Engineer: The target is a flavodoxin-like domain-containing protein from unclassified Chloroflexota, possibly a single domain of it: MSMSNKILVTYASRTGATAGVAEAIAKTLAENGAEVDVYPMQEVFNLTPYHAVIAGSAVQNRQWLPEAMQFIRTHQTELNRKPFAMFLCA

The starting binder is an antibody Fv: VH: QVQLVESGGGLVKPGGSLRLSCAASGFTLSDARMNWVRQAPGKGLEWVGRIGAKDQGSTTDHAAPVKGRFAISRDDSENTLYLQMNSLKTEDTAVYYCTTDSGLFTSSSKRRQDVWGQGTMVTVSS VL: DIQMTQSPSSLSASVGDRVTITCRAGQSFIMYFNWYQQKPGKAPKLLIYAADYLQSGVPSRFSGSGSGTDFTLTISSLQREDFATYYCQQSRSPWSFGGGTKVEIK

Predicted structure:
């Protein structure tokens, strides 16, 4: 089960804008030779295949979406052990 | 050589049930997101549902017209995808395809996969 | 469910013509937007993925363009074997397809 340099780009989105940003990030990474998966956060259950994670959320009421907060909470331990970056879309 | 083969189609009366099979060879089904797509005679393509990869919990989702009546499952030991169709209606008459979605950006050593079965015909008629 | 509005529903063209098919999506897409070709009695065949990437084995006369909500499939010089129905598709989740464009050769 070796997944060298595999990157997850994951997102929480309501209107598609954050999903679009996630897709743009993923396309750029892939064009530079990375292996990338793009999934909405509610479809991601296991981070083990991924060397690094990029996570983004829309912002509503000055907060990340509930599913983004849940994703961070659920995967906190594993995210602390991997390269991890976040992005926000207002 | 990657291949998908659907089977199990046939004629069934409204209210009946049918189970379609999609046998895979050349790859491990449980590593991929898999989809069912149907096409009524003379009509366009319509998504029916999907099952996610095993390492992501094998979660399923179904199109609204079939939700509660159809169920997607996978037998990992047989490398076979199933579509259980219950409470069939005449509007379910279609050719049913199984197809892959191995993610848009799989490893750079693998090509973007476009694998469809040949389809199996389901006719729901009184 | 994300609406995919494809136009025209059919067209007739001669061998050698430039053919343009359009699709409007109900949400913005960048990479989960695809084009398929389907010939009678056959399964669909992927032509273009990620809006503008040509699938391996597809002739270079096919190209895709667009981002956001408006997308175009172009056949630069129509050939006899291009007589088929073409579908746009979003694959983000759940999938949806356009209504199709039947291309008939005069």

Where do they meet?

Analyst: Every structure and effect here comes from a model's assessment of the interface, with no lab measurement. HC and LC mark the binder's heavy and light chains, each numbered sequentially rather than by an antibody scheme. The LC loops lie against the target helix carrying E23 and K27. The HC loops cover the target strand from V36 to Y39 and reach target E43, F45 and N46.

Engineer: What does the first trial, HC R33L+F105T, do?

Analyst: It is predicted to weaken binding. HC R33 rests on target Y39 and forms a salt bridge with E43, while HC F105 contacts target A30 and pairs backbones with V36. The variant has no reliable pose. Losing either the charge or the ring could be responsible.

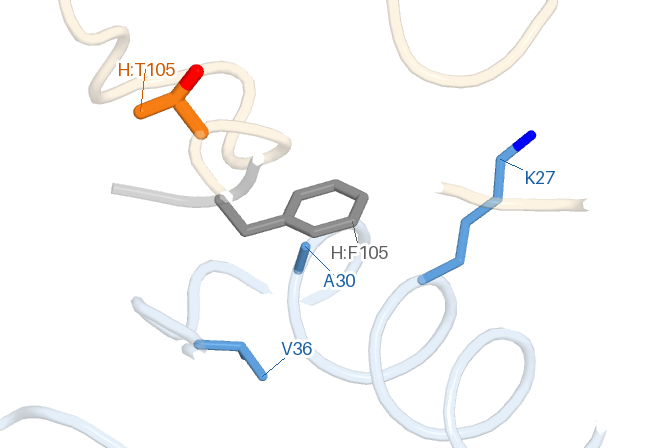
HC F105T near target K27, A30 and V36, with the old side chain gray, the new one orange and target residues blue. In every panel, a dashed line is a polar contact in that particular model; the description keeps to bonds found in a majority of the models.

Engineer: And HC D55E + LC I30K?

Analyst: The predicted effect is negative. The HC D55 backbone hydrogen-bonds to target N46. LC I30 bonds through its backbone to target E23 and leans on A24 and K27. A lysine beside target K27 might be repelled, but the variant's placement is uncertain and neither substitution is isolated.

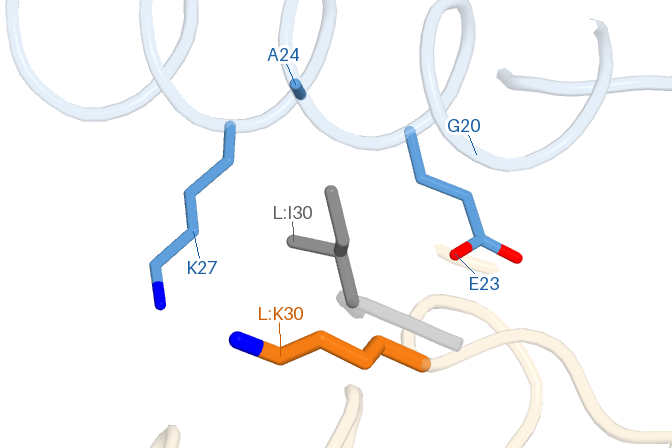
LC I30K beside target G20, E23, A24 and K27.

Engineer: What about HC R33S + LC R92H?

Analyst: That design is less likely to bind, by the model, and finds no convincing pose. Both original arginines form salt bridges, HC R33 with target E43 and LC R92 with target E23. Serine and a mostly neutral histidine probably cannot replace those charges.

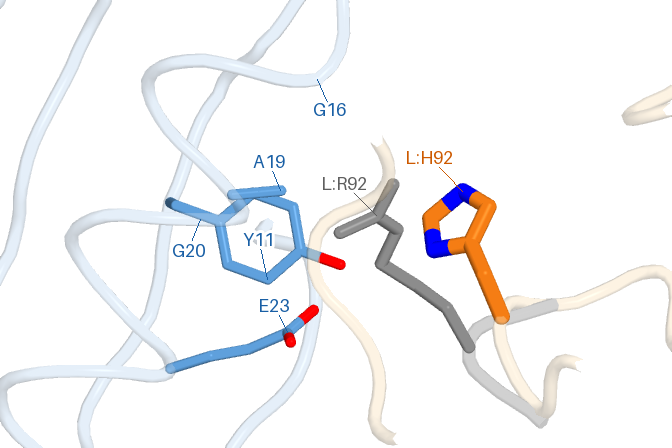
LC R92H, overlaid on the earlier design's pose, with target Y11, G16, A19, G20 and E23.

Engineer: How does HC R50S fare?

Analyst: It is predicted to be harmful. HC R50 also forms a salt bridge with target E43, and with serine the binder cannot be placed confidently. This substitution stands alone, so it suggests that the long, positive side chain matters even with HC R33 present.

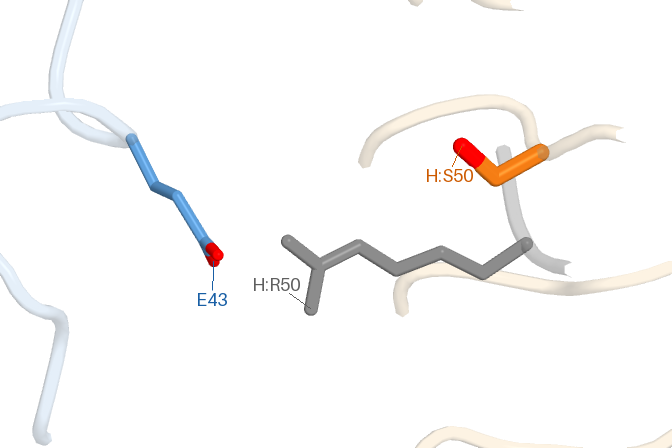
HC R50S with target E43.

Engineer: Next is LC Y32F+Y53T+R92K.

Analyst: Binding is predicted to weaken. Phenylalanine lacks the hydroxyl that lets LC Y32 bond to the target V38 backbone. Threonine may fall short of target K27 and E31, which LC Y53 touches. Lysine keeps the charge facing target E23 but changes its geometry. Without a trustworthy pose, these explanations remain guesses.

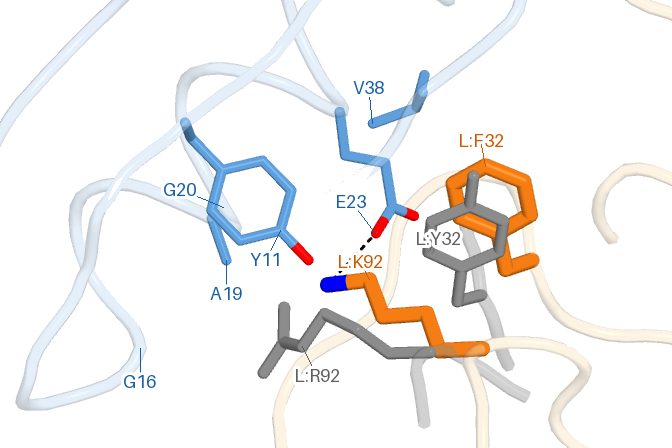
LC R92K+Y32F with target Y11, G16, A19, G20, E23 and V38.

Engineer: What happens with HC F105Y + LC M31F?

Analyst: The predicted effect is negative, with no dependable pose. LC M31 fits against target E23 and A26, where a rigid ring might crowd the helix. HC F105, beside target A30, gains a hydroxyl at the same time, so the cause is unresolved.

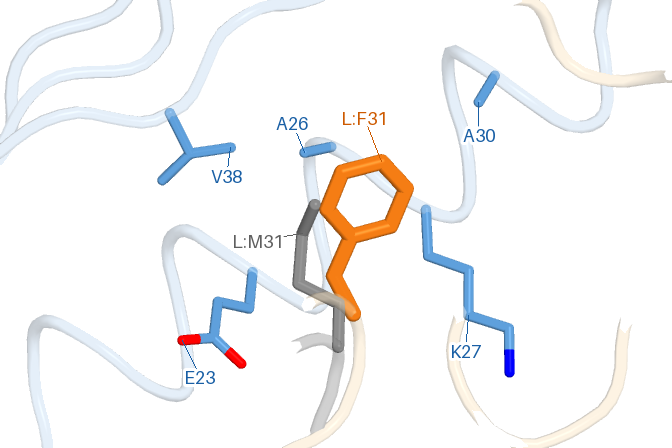
LC M31F among target E23, A26, K27, A30 and V38.

Engineer: And HC D55G?

Analyst: It is predicted to be harmless, but brings no gain and is not kept. The backbone hydrogen bond to target N46 dwindles to a glancing contact, and LC S93 loses its bond to target E43. Neither bond appears essential here.

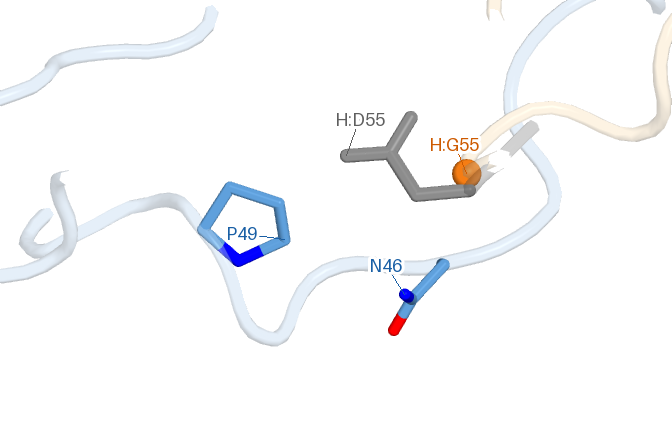
HC D55G near target N46 and P49.

Engineer: What does HC R50L + LC S93F do?

Analyst: The pair is predicted to be harmful. Both original residues engage target E43, by a salt bridge and a hydrogen bond respectively. No clear pose emerges, but hydrophobic replacements would plausibly leave that carboxylate short of polar partners.

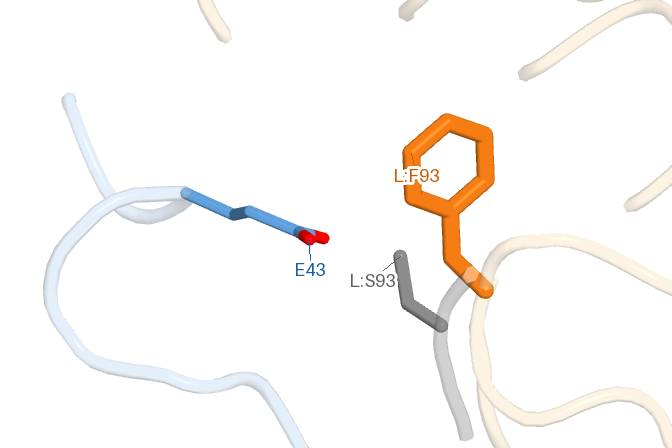
LC S93F with target E43.

Engineer: How about HC R33E + LC Y32F?

Analyst: By the model, it is less likely to bind. An acid replaces a positive partner of target E43, and the hydroxyl directed at the target V38 backbone disappears. Repulsion is a reasonable inference, though the new arrangement is uncertain and either substitution could contribute.

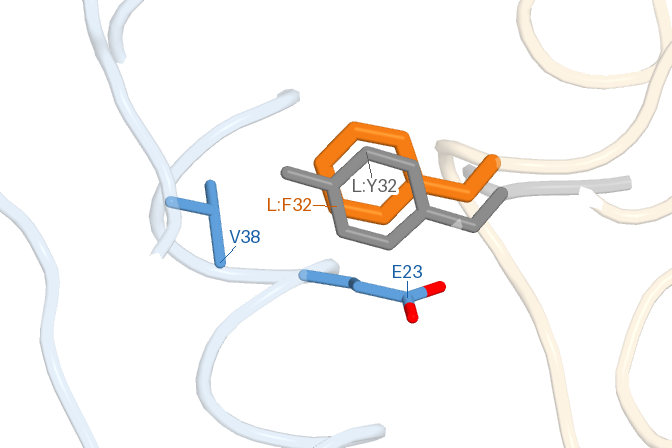
LC Y32F beside target E23 and V38.

Engineer: And LC F29L+R92L+S93T?

Analyst: These are predicted to weaken binding, leaving no credible pose. Originally LC F29 only grazes target E23, LC R92 pairs with it while lying on target A19, and LC S93 bonds to target E43. The lost salt bridge is a suspect, but is not isolated. The start remains the best design so far.

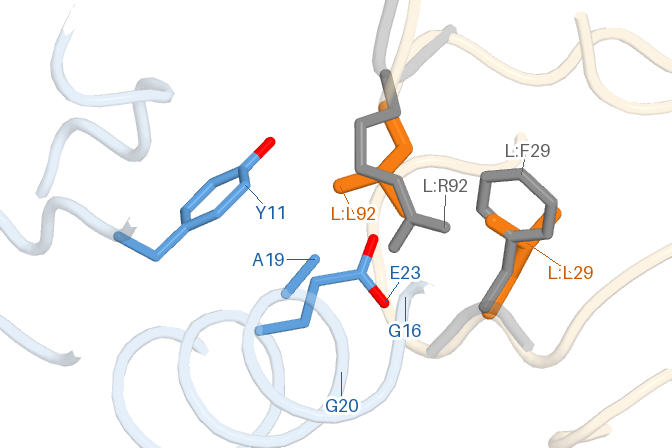
LC R92L+F29L with target Y11, G16, A19, G20 and E23.

Engineer: What comes of HC F105Y + LC Y32R+S93T?

Analyst: The predicted effect is positive, making this the best design so far. LC R32 keeps the bond to the target V38 backbone and lies against target E23 and Y39, where its charge may complement the acid. LC T93 still bonds to target E43. HC Y105 only brushes target A30, E35 and V36, losing the backbone pairing. Elsewhere, HC R33 gains a hydrogen bond to target Y39, and HC R50 settles against target E43. The three substitutions share the credit.

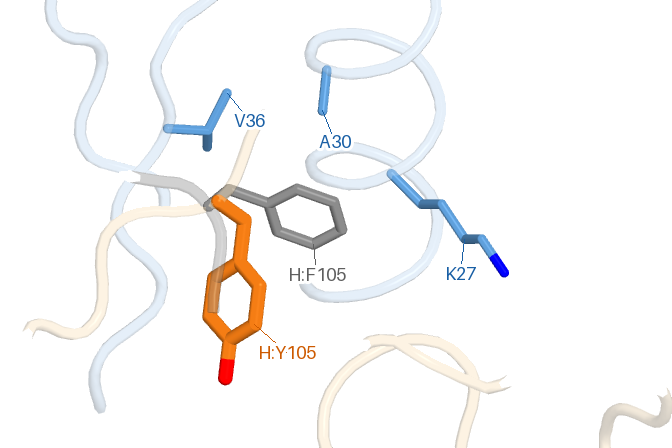
HC F105Y near target K27, A30 and V36.

Engineer: On that design, what does LC M31L do?

Analyst: It is predicted to strengthen binding and is kept. Like methionine, leucine touches target E23, A26 and K27 and bonds through its backbone to E23, so local contacts do not explain the gain. Its less flexible side chain may help seat the binder: HC T106 now meets target E35, and HC S107 bonds to the target A30 backbone.

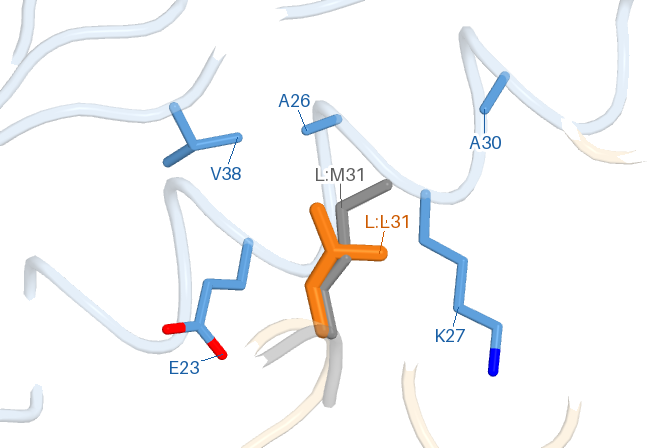
LC M31L among target E23, A26, K27, A30 and V38.

Engineer: Next is HC S108I + LC I30V.

Analyst: The pair is predicted to be helpful and carries forward. HC S108 has no consistent contact, whereas isoleucine reaches target G33. LC V30 preserves the contacts with target E23, A24 and K27, while HC L104 leaves target K6. The added nonpolar contact may help, but its effect cannot be separated from valine's.

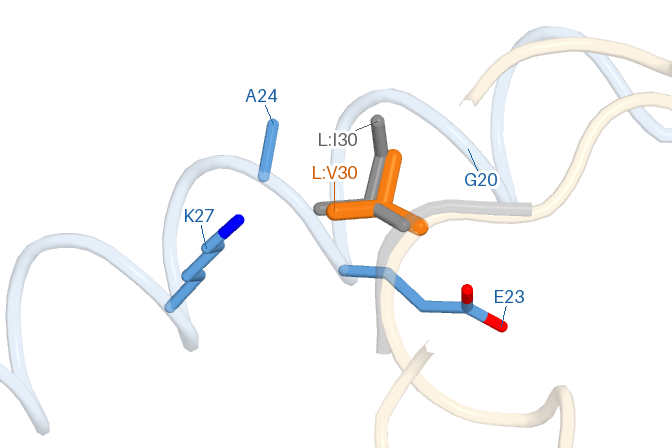
LC I30V beside target G20, E23, A24 and K27.

Engineer: And HC R112K?

Analyst: The predicted effect is neutral, so arginine stays. Neither side chain steadily engages the target, which probably explains the tolerance. HC L104 regains target K6, while LC Q27 loses contact with target T15.

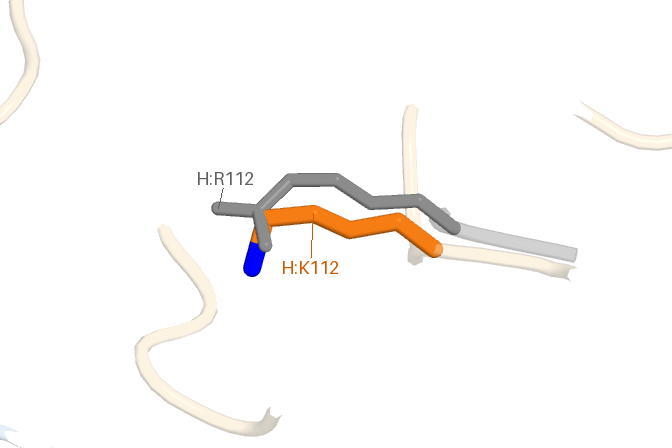
HC R112K, with no target residue close enough to draw.

Engineer: What about HC G52L+S102P?

Analyst: It is more likely to bind, by the model, and becomes the best design so far. HC L52 rests against target E43, where glycine makes no lasting contact, and proline gives up HC S102's faint touch on target Y39. The pose shifts: HC Y105 meets target E31, and HC T106 contacts target A30 and bonds to the V36 backbone. HC R33 loses hydrogen bonds to target Y39 and the E43 backbone, as does HC D55 to target N46. Leucine may fill a gap and proline may stiffen the loop, but neither is tested alone.

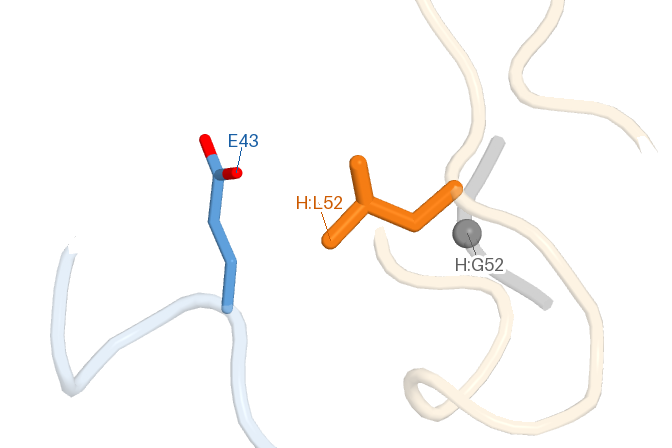
HC G52L with target E43.

Engineer: How does HC L52Q+I108L compare?

Analyst: It is about as likely to bind, by the model, and is not adopted. HC Q52 trades packing on target E43 for a bond to its backbone, and HC L108 loses isoleucine's slight contact with target E35. HC D55 and Q56 gain hydrogen bonds around target F45 and N46, while HC T106 loses its packing on target A30 and bond to V36, and LC R32 its packing on target V38. Gains and losses may cancel.

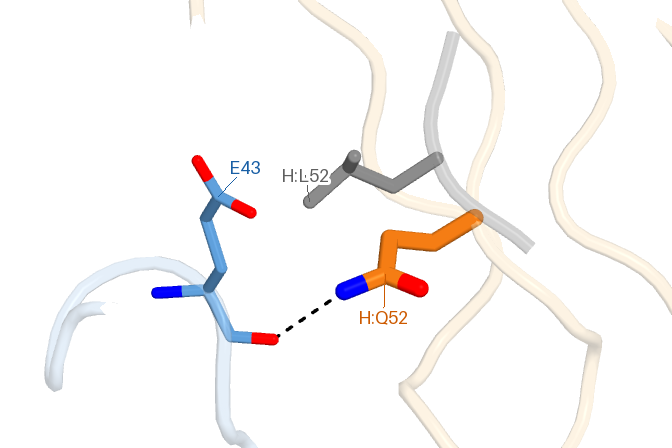
HC L52Q with target E43.

Engineer: And HC I108P?

Analyst: It is predicted to be harmless, without improvement, so isoleucine stays. Proline sits more fully against target E35, but HC Y105 loses target E31. This position seems to accept several nonpolar shapes.

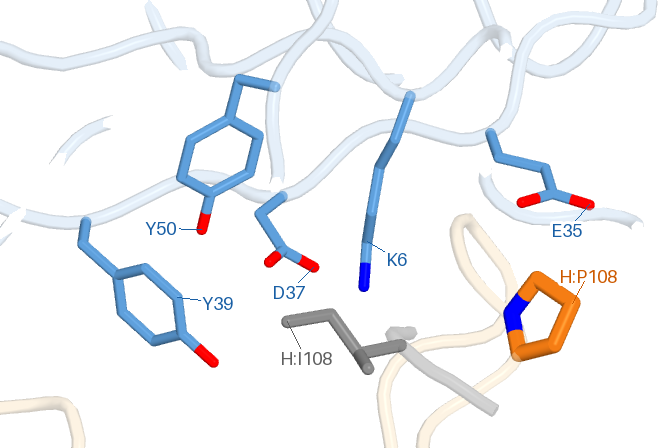
HC I108P with target K6, E35, D37, Y39 and Y50.

Engineer: Which design is best overall?

Analyst: The one carrying HC G52L+S102P+F105Y+S108I and LC I30V+M31L+Y32R+S93T. By the model, it is far more likely to bind than the start, and its interface is confidently predicted: VH: QVQLVESGGGLVKPGGSLRLSCAASGFTLSDARMNWVRQAPGKGLEWVGRILAKDQGSTTDHAAPVKGRFAISRDDSENTLYLQMNSLKTEDTAVYYCTTDPGLYTSISKRRQDVWGQGTMVTVSS VL: DIQMTQSPSSLSASVGDRVTITCRAGQSFVLRFNWYQQKPGKAPKLLIYAADYLQSGVPSRFSGSGSGTDFTLTISSLQREDFATYYCQQSRTPWSFGGGTKVEIK

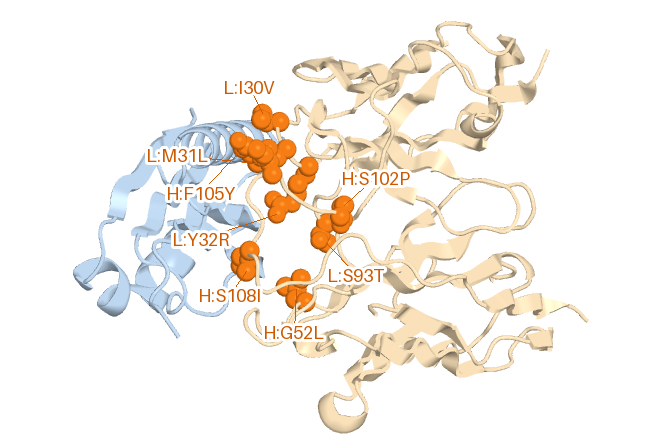
The final complex, with the target pale blue, the binder pale orange and side chains that differ from the start as orange spheres.

Engineer: So what does this target want from a binder?

Analyst: The predictions favor positive partners for two glutamates. Target E43 takes salt bridges from HC R33 and R50, a hydrogen bond from LC T93 and packing from HC L52. Target E23 takes a salt bridge from LC R92 and backbone hydrogen bonds from LC V30, L31 and R32.

Around those anchors, they favor modest aliphatic side chains at LC 30 and 31, with LC Y53 and HC Y105 against the same target helix. LC R32 and HC T106 supply hydrogen bonds to the target strand's backbone at V38 and V36.

They disfavor replacing the salt-bridging arginines, most clearly HC R50, the only one changed alone. Lysine at LC 30 and phenylalanine at LC 31, 32 or 93 also look worth avoiding, though that evidence comes from combined substitutions. HC 55, 108 and 112 appear to leave room for variation.